Side-chain fit along a mixed helix and strand surface of chloroplast ribosomal protein 3

A surface that combines exposed backbone, greasy side chains and charges poses a threefold chemical problem: a binder must supply hydrogen-bond partners, cover the nonpolar groups and accommodate the charges, all in one pose. Such a site lies at the C-terminal end of the target sequence, taken from the chloroplastic 30S ribosomal protein 3 of Noelaerhabdaceae. All structures and outcomes here are computed, and none has been confirmed by experiment.

The target sequence is MNQRFGFRLVWGENSIGIAIDEIFLTTPSLITNYYYWPQTDAWEQIRLDLETKIWIPKDEQRKILNTITEILNSWKKNTNPKELYLNENLSYEIEFVGLF

The starting design, an 85-residue minibinder, is MVLELKIIRKRLTGRYELIVLRDGREIFRETVPKSELSRAFDRAMDVIKSEIRREYGGPRPVLIRIRPSEDGGDRITTITIRPLN

Predicted structure:
Amino acid sequence: MNQRFGFRLVWGENSIGIAIDEIFLTTPSLITNYYYWPQTDAWEQIRLDLETKIWIPKDEQRKILNTITEILNSWKKNTNPKELYLNENLSYEIEFVGLF
Amino acid sequence: MVLELKIIRKRLTGRYELIVLRDGREIFRETVPKSELSRAFDRAMDVIKSEIRREYGGPRPVLIRIRPSEDGGDRITTITIRPLN
């Protein structure tokens, strides 16, 4: 396992919360606050939060932000995250709570 | 109890393998073309839901982790589902 970043989501009926993990070895650690769409512009807020993380390359920051766009679009379309499970272009880990 | 769904896109054939594991033991397997992937996914998830509901007597909050990886040109999406207390 050599992935360095992941996403934590709060998948709600009226909002989606997004935070970013940095993964050291196998241990995730939050490096941003949770930001909630659409109550706030979560994409812009994470962009600004990530800008302060000088150890994260700009290319990586861009990939993270593009993934947030995909997550937001998936949330807007569905009552459950099926499109996210089937997304063949994801390059990051995603973690959230559901009801099964 | 840990349930795992692996979705494997086979590079050579373009077909999808869906494998469900309960605590490391395979309990479901299908291989389908892309046109049937959505339905096969639903069947695999129904198996997972049934296992959880049988174990706990009803629906249960779960921690879900989606992890993409690659093996020999095959793309693998591993979905780990762990019931919460």
């Amino acid at each position: 396992m050599n992935q360095r970043f992941g996403f934590r989501l709060v998948w709600g009926e009226n909002s989606i919360g997004i935070a970013i993990d940095e993964i050291f070895l196998t241990t995730p650690s939050l490096i941003t606050n949770y930001y909630y769409w659409p109550q706030t512009d979560a994409w812009e807020q994470i962009r600004l939060d990530l800008e302060t993380k000088i150890w994260i390359p700009k290319d990586e920051q861009r990939k993270i932000l593009n993934t947030i766009t995909e997550i937001l679009n998936s949330w807007k379309k569905n009552t459950n995250p099926k499109e996210l499970y089937l997304n063949e272009n994801l390059s990051y880990e995603i973690e959230f709570v559901g009801l099964f | 109890m840990v349930l795992e769904l692996k979705i494997i896109r086979k590079r050579l054939t373009g077909r999808y393998e869906l494998i469900v594991l309960r605590d490391g033991r395979e309990i479901f397997r299908e291989t389908v073309p892309k046109s049937e992937l959505s339905r096969a996914f639903d069947r695999a998830m129904d198996v997972i839901k049934s296992e959880i509901r049988r174990e706990y007597g009803g629906p249960r909050p779960v921690l879900i982790r989606i992890r993409p990886s690659e093996d020999g040109g095959d793309r693998i999406t591993t979905i780990t589902i762990r019931p919460l207390n």

Below, residues numbered 82 to 100 are the target's, and lower numbers are the binder's. The site runs from a helix bearing K82, L84, Y85 and L86, through a loop containing E88 and L90, into a strand from I94 to F100. The binder's fourth strand pairs with that strand, its first helix meets the target helix and F100, and its fifth strand reaches Y85 and the loop. Each step is compared with the parent sequence, the best design up to that point, which changes only when a variant improves on it.

The first step combines P59R and I79M. P59, in a loop, rests against L99, while I79, in the fifth strand, touches Y85. The computed call for this pair is that binding is down. R59 adds a hydrogen bond to the L99 backbone and reaches F100, and M79 stays on Y85, but R9 no longer lies against E88, nor I66 against L84. Two flexible side chains may cost more to order than the new contacts repay.

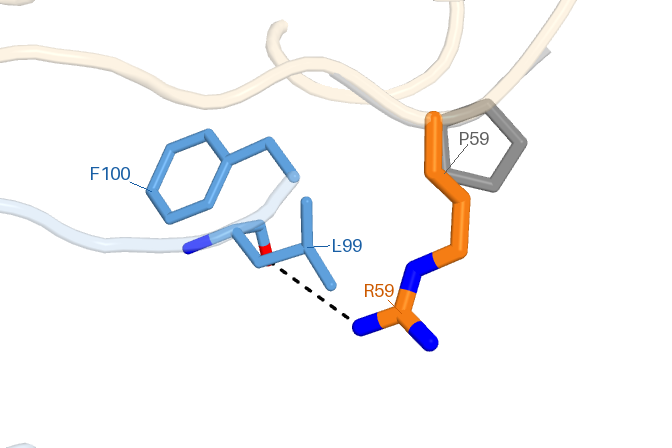
P59R beside L99 and F100, with the old side chain gray, the new one orange and target residues blue. The close-ups each come from a single predicted structure, whose polar contacts are dashed; the description keeps to bonds found in a majority of the models.

The next step makes R9N and P59M. R9, in the first strand, forms a salt bridge with E88, and P59 touches L99. For this variant, predicted binding probably persists about unchanged. N9 hydrogen-bonds to E88, and M59 covers both L99 and F100. A neutral partner may suffice at position 9, unless the two mutations offset each other.

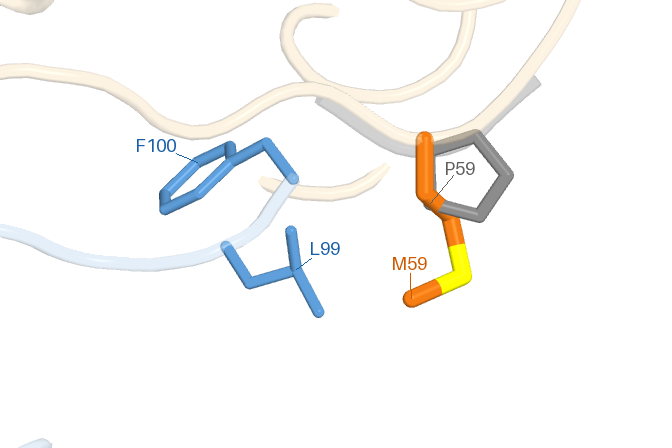
P59M with the target's L99 and F100.

K49R and I66V alter a helix residue lying against F100 and a fourth-strand residue touching L84, Y85 and I94. Once they are made, the binder is expected to grip the target more loosely than the parent sequence does. R49 still meets F100. V66 keeps its backbone bond to I94 and its contact with Y85, but its side chain loses L84 and I94, suggesting that the shorter valine underfills this nonpolar space.

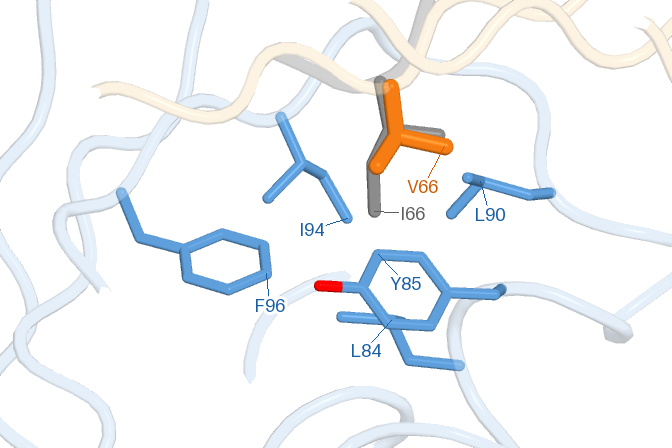
I66V among L84, Y85, L90, I94 and F96.

I48T changes another helix contact with F100, and R75K replaces an arginine that lies on E88 and hydrogen-bonds to the backbone of E88 and L90. According to the prediction, this variant binds much as the parent sequence does. T48 retains F100, and R53 now reaches it too, while K75 only grazes E88 and N89. The contacts leave unclear why the lost hydrogen bonds cost so little.

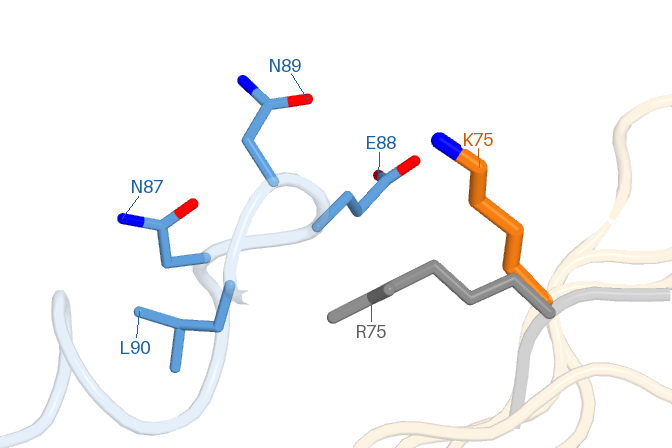
R75K beside the target loop from N87 to L90.

F41V and V62A follow. F41, in the helix, spans K82, Y85 and L86, while V62, in the fourth strand, touches G98 and F100. The variant's predicted binding outperforms that of the parent sequence, and both mutations are carried forward. V41 touches only L86, A62 keeps F100 and the backbone bond to G98, and I64 loses Y85. Fewer contacts do not explain a gain, although smaller side chains might let the two proteins settle together with less strain.

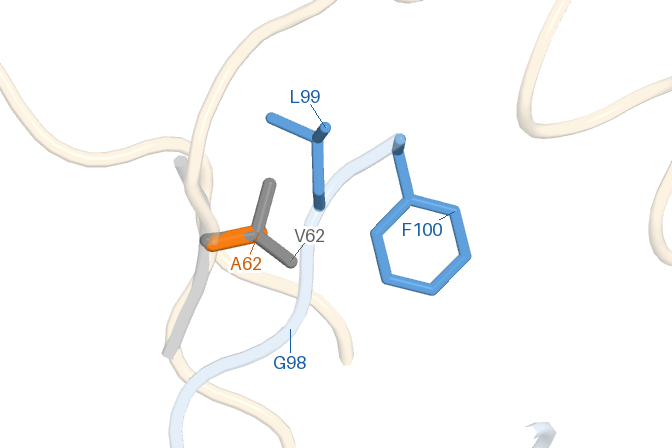
V62A opposite G98, L99 and F100.

D42A removes the helix's salt bridge with K82, and K49R again changes a neighbor of F100. If the binder takes on both, its modelled engagement with the target will likely be impaired. A42 finds no stable partner, S38 loses its backbone bond to K82, and A62 leaves F100, though R49 stays there. Loss of the charge pair is a plausible cause, but K49R has now appeared in two unfavorable variants.

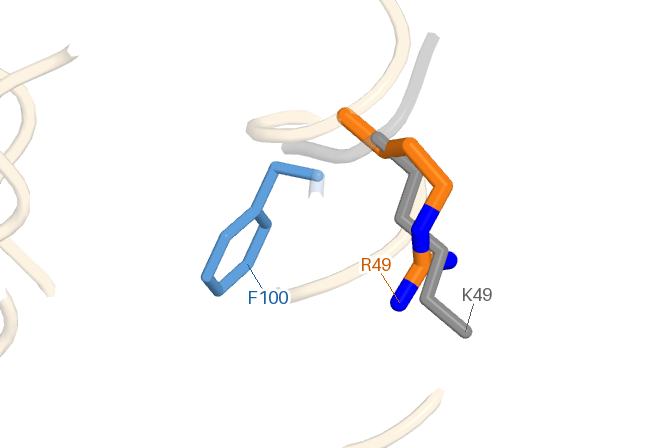
K49R next to the target's F100.

R65E and P68D put acids in the fourth strand, where R65 pairs with E95 and P68 nestles against L90, S91 and Y92. The computed call is that binding is sharply down. The model cannot place this variant reliably, so its contacts are unknown. Repulsion from E93 and E95 is a reasonable guess, as is the cost of putting a charge where the proline ring sat.

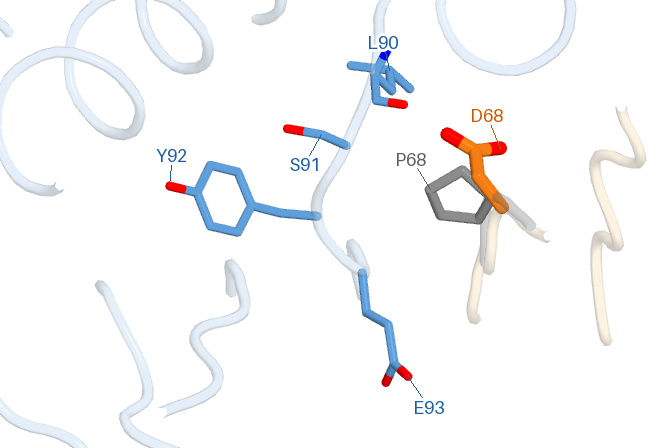
P68D near L90, S91, Y92 and E93, with the variant laid onto the earlier design's pose.

P68S and R75A both alter contacts with the target loop: the proline's with L90 through Y92, and the arginine's with E88 and L90. For this variant, predicted binding probably deteriorates. S68 retains only L90, A75 makes no lasting contact, and a salt bridge from K34 to E88 disappears. R65 gains a salt bridge with E93, but the loop appears to be left with too little support.

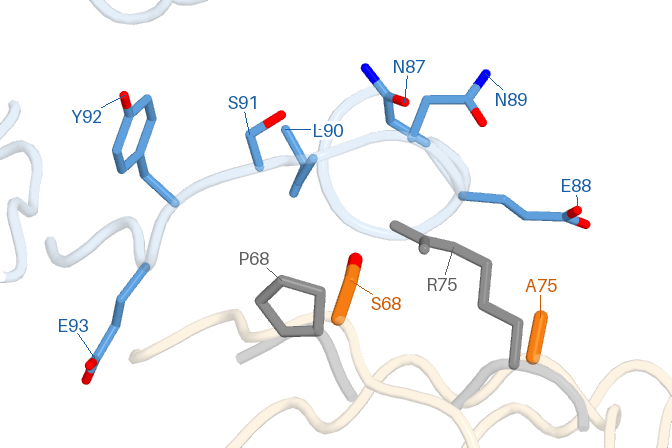
P68S and R75A along the target from N87 to E93.

P61L and I64N lie in the fourth strand, where P61 skims V97 through L99 and I64 touches F96 and F100. Once they are made, the binder is expected to grip about as tightly as the parent sequence does. L61 settles on V97 and L99. N64 keeps both phenylalanines and the backbone bond to F96, and hydrogen-bonds to Y85, which may compensate for placing an amide among aromatic rings.

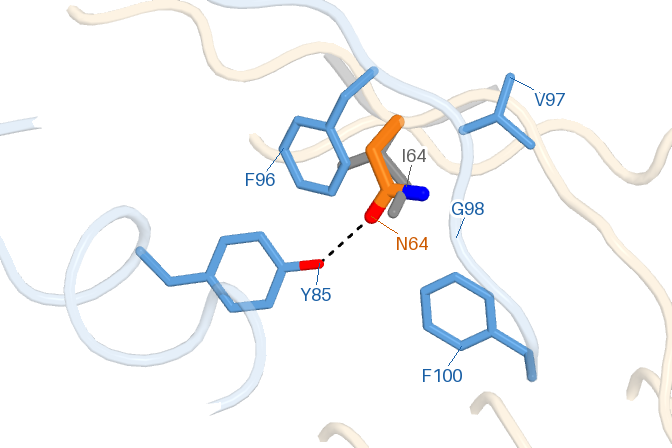
I64N with Y85, F96, V97, G98 and F100.

S38D changes a helix serine that hydrogen-bonds to K82, and T77F enlarges a fifth-strand residue that only brushes Y85. According to the prediction, this variant binds far worse than the parent sequence. D38 forms a salt bridge with K82, and F77 meets N87, E88 and L90, yet V41 loses L86 and R75 no longer lies on E88. The bulky ring may disturb the loop's fit, though the aspartate could also be responsible.

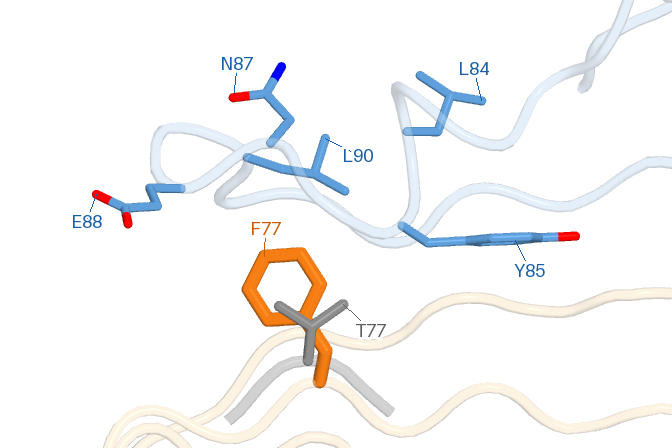
T77F amid L84, Y85, N87, E88 and L90.

V41A shortens the helix residue on L86, and P59Q replaces the proline on L99. The variant's predicted binding underperforms that of the parent sequence. A41 scarcely reaches L86, while Q59 touches L99 and F100. Position 41 may need enough carbon to cover the leucine, although the glutamine's share cannot be separated.

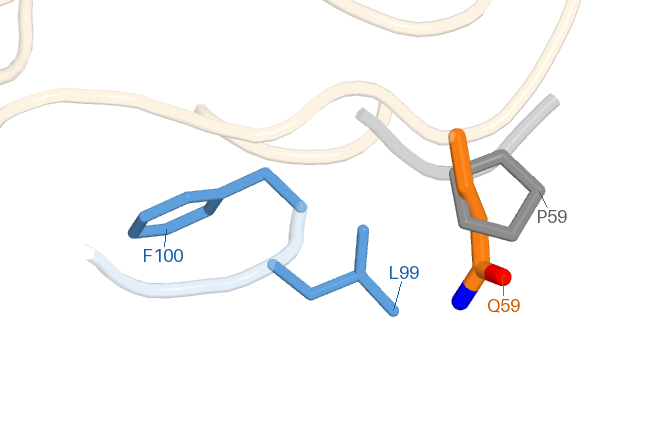
P59Q beside L99 and F100.

M45Q alters a helix residue that bridges Y85 and F100, and I81V trims a fifth-strand contact with F100. If the binder takes on both, its modelled engagement will likely be preserved. Q45 gives up Y85 but hydrogen-bonds to the F100 backbone, and V81 still touches F100. The polar bond, with added nonpolar contacts from V41, I64 and I66, may balance the loss.

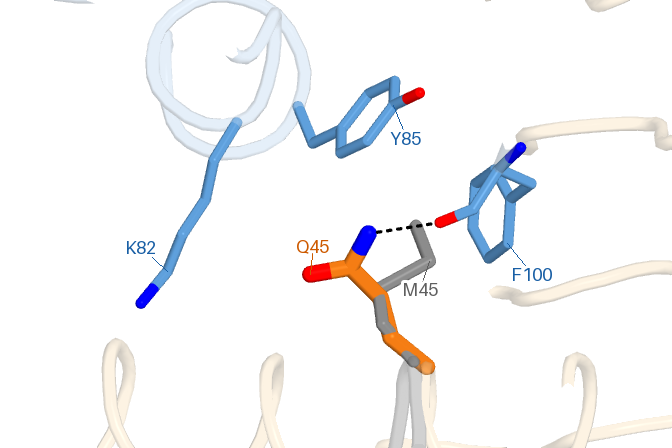
M45Q with K82, Y85 and F100.

A62I and P68I replace the alanine that touches F100 and the proline against L90 through Y92. The computed call is that binding is steeply down. I62 contacts G98 and F100, but I68 hardly meets the loop, I64 loses F100, and I66 loses L84. Isoleucine may crowd the paired strands at position 62, fail to reproduce the proline's shape at 68, or both.

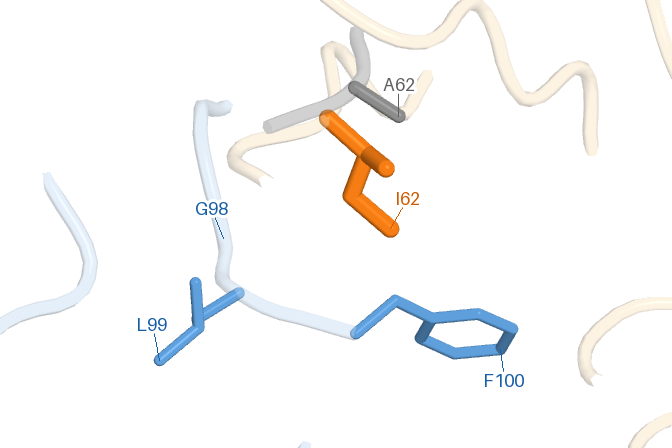
A62I opposite G98, L99 and F100.

I64Y and I66V change the isoleucines that touch F96 and F100, and L84 and Y85, respectively. For this variant, predicted binding probably deteriorates greatly. Both backbone bonds survive and Y64 adds G98, but V66 again loses L84, while V41 leaves L86 and A62 leaves F100. An oversized ring beside an underfilled space may spoil the fit.

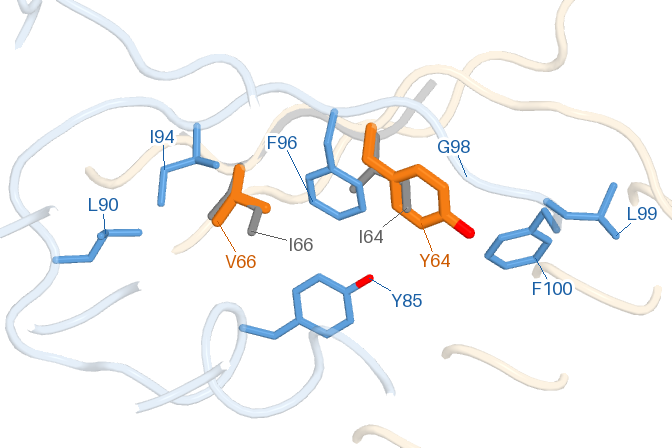
I64Y and I66V facing Y85, L90, I94, F96, G98, L99 and F100.

P59S and I79L revisit the contacts with L99 and Y85. Once they are made, the binder is expected to hold the target more loosely than the parent sequence does. S59 trades L99 for a hydrogen bond to the F100 backbone. L79 remains on Y85, but M45 loses that ring. Uncovering L99 or reshaping the packing around Y85 could account for the decline.

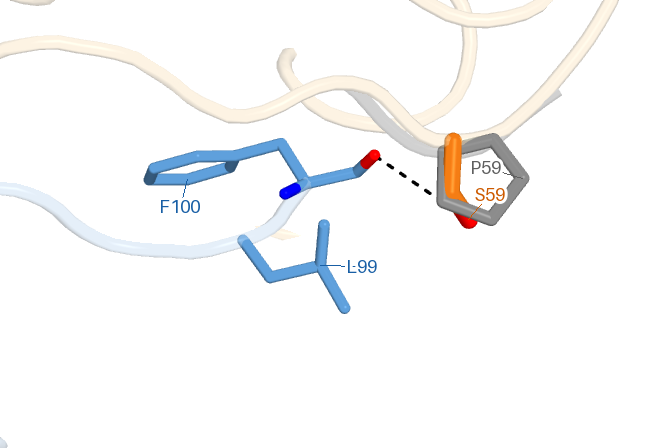
P59S near L99 and F100.

M45L and I79V change two neighbors of Y85, the methionine also touching F100. According to the prediction, this variant binds better than the parent sequence, and both mutations are carried forward. L45 and V79 retain those contacts, I64 regains Y85, and V41 and D42 lie against K82, although A62 leaves F100. Compact aliphatic groups may allow closer seating around Y85, but neither mutation can be credited alone.

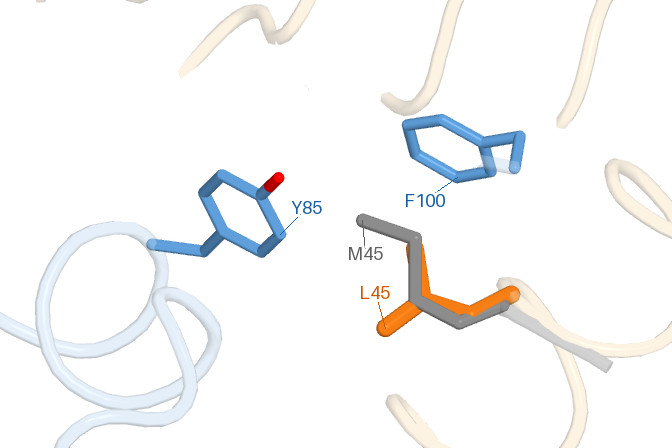
M45L with Y85 and F100.

D42E lengthens the acid paired with K82, and R67G removes a fourth-strand side chain lying on E93. The variant's predicted binding falls far short of that of the parent sequence. E42 keeps the salt bridge, but S38 loses its backbone bond to K82, G67 has almost no contact with E93, and I66 exchanges its packing on I94 for F96. Glycine, a poor strand former, may loosen this segment, and the longer acid may shift the helix.

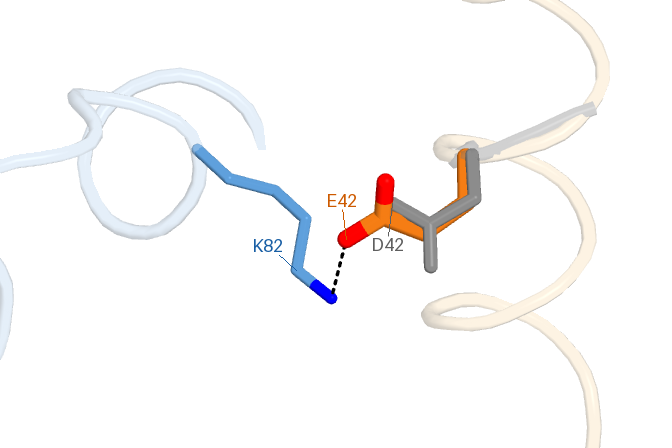
D42E with the target's K82.

R60H changes a fourth-strand residue whose backbone bonds to F100, and R75A again removes the side chain holding E88 and L90. If the binder takes on both, its modelled engagement will likely be impaired. H60 preserves the backbone bond, whereas A75 has no stable contact, and L45 loses F100. Since the variant with lysine held level and both with alanine decline, a long positive side chain may matter near E88.

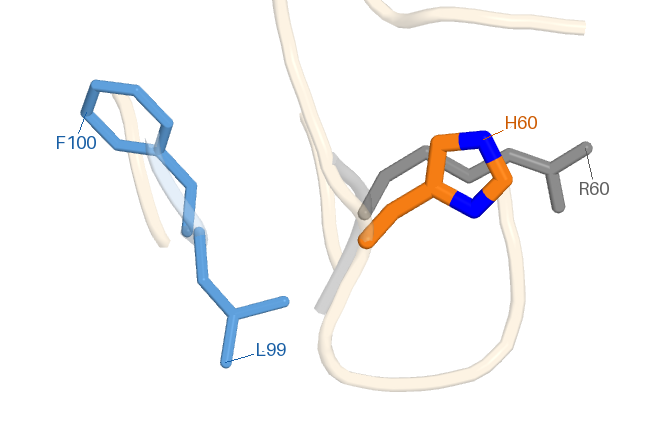
R60H beside L99 and F100.

The best design overall carries F41V, M45L, V62A and I79V. It has a confidently modelled interface and is predicted to bind far better than the starting design.

Its sequence is MVLELKIIRKRLTGRYELIVLRDGREIFRETVPKSELSRAVDRALDVIKSEIRREYGGPRPALIRIRPSEDGGDRITTVTIRPLN

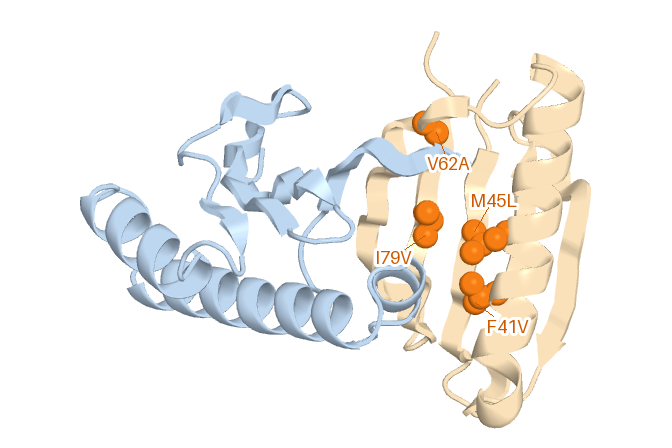
The final complex, with the target pale blue, the binder pale orange and side chains that differ from the start as orange spheres.

For this target, the predictions favor a strand paired through binder positions 60, 62, 64 and 66 with F100, G98, F96 and I94, supported by modestly sized nonpolar groups. The preferred set is valine at 41 against L86, leucine at 45 across Y85 and F100, alanine at 62, and valine at 79 against Y85. Isoleucine at 66 reaches L84, and proline at 68 fits the loop. Position 64 suits isoleucine but appears to tolerate asparagine, and no variant replacing P59 improves on its parent.

Around this core, the predictions favor complementary polar groups: S38 and D42 for K82, R65 and R67 for E95 and E93, and arginine or perhaps lysine at 75 near E88. They argue against acids or glycine along the acidic stretch of the target, bulky residues at 62, 64 or 77, valine at 66, and alanine at 41, 42 or 75. Because every mutation is tested in a pair, these assignments remain inferences, but together they suggest that fit counts for more here than added contact.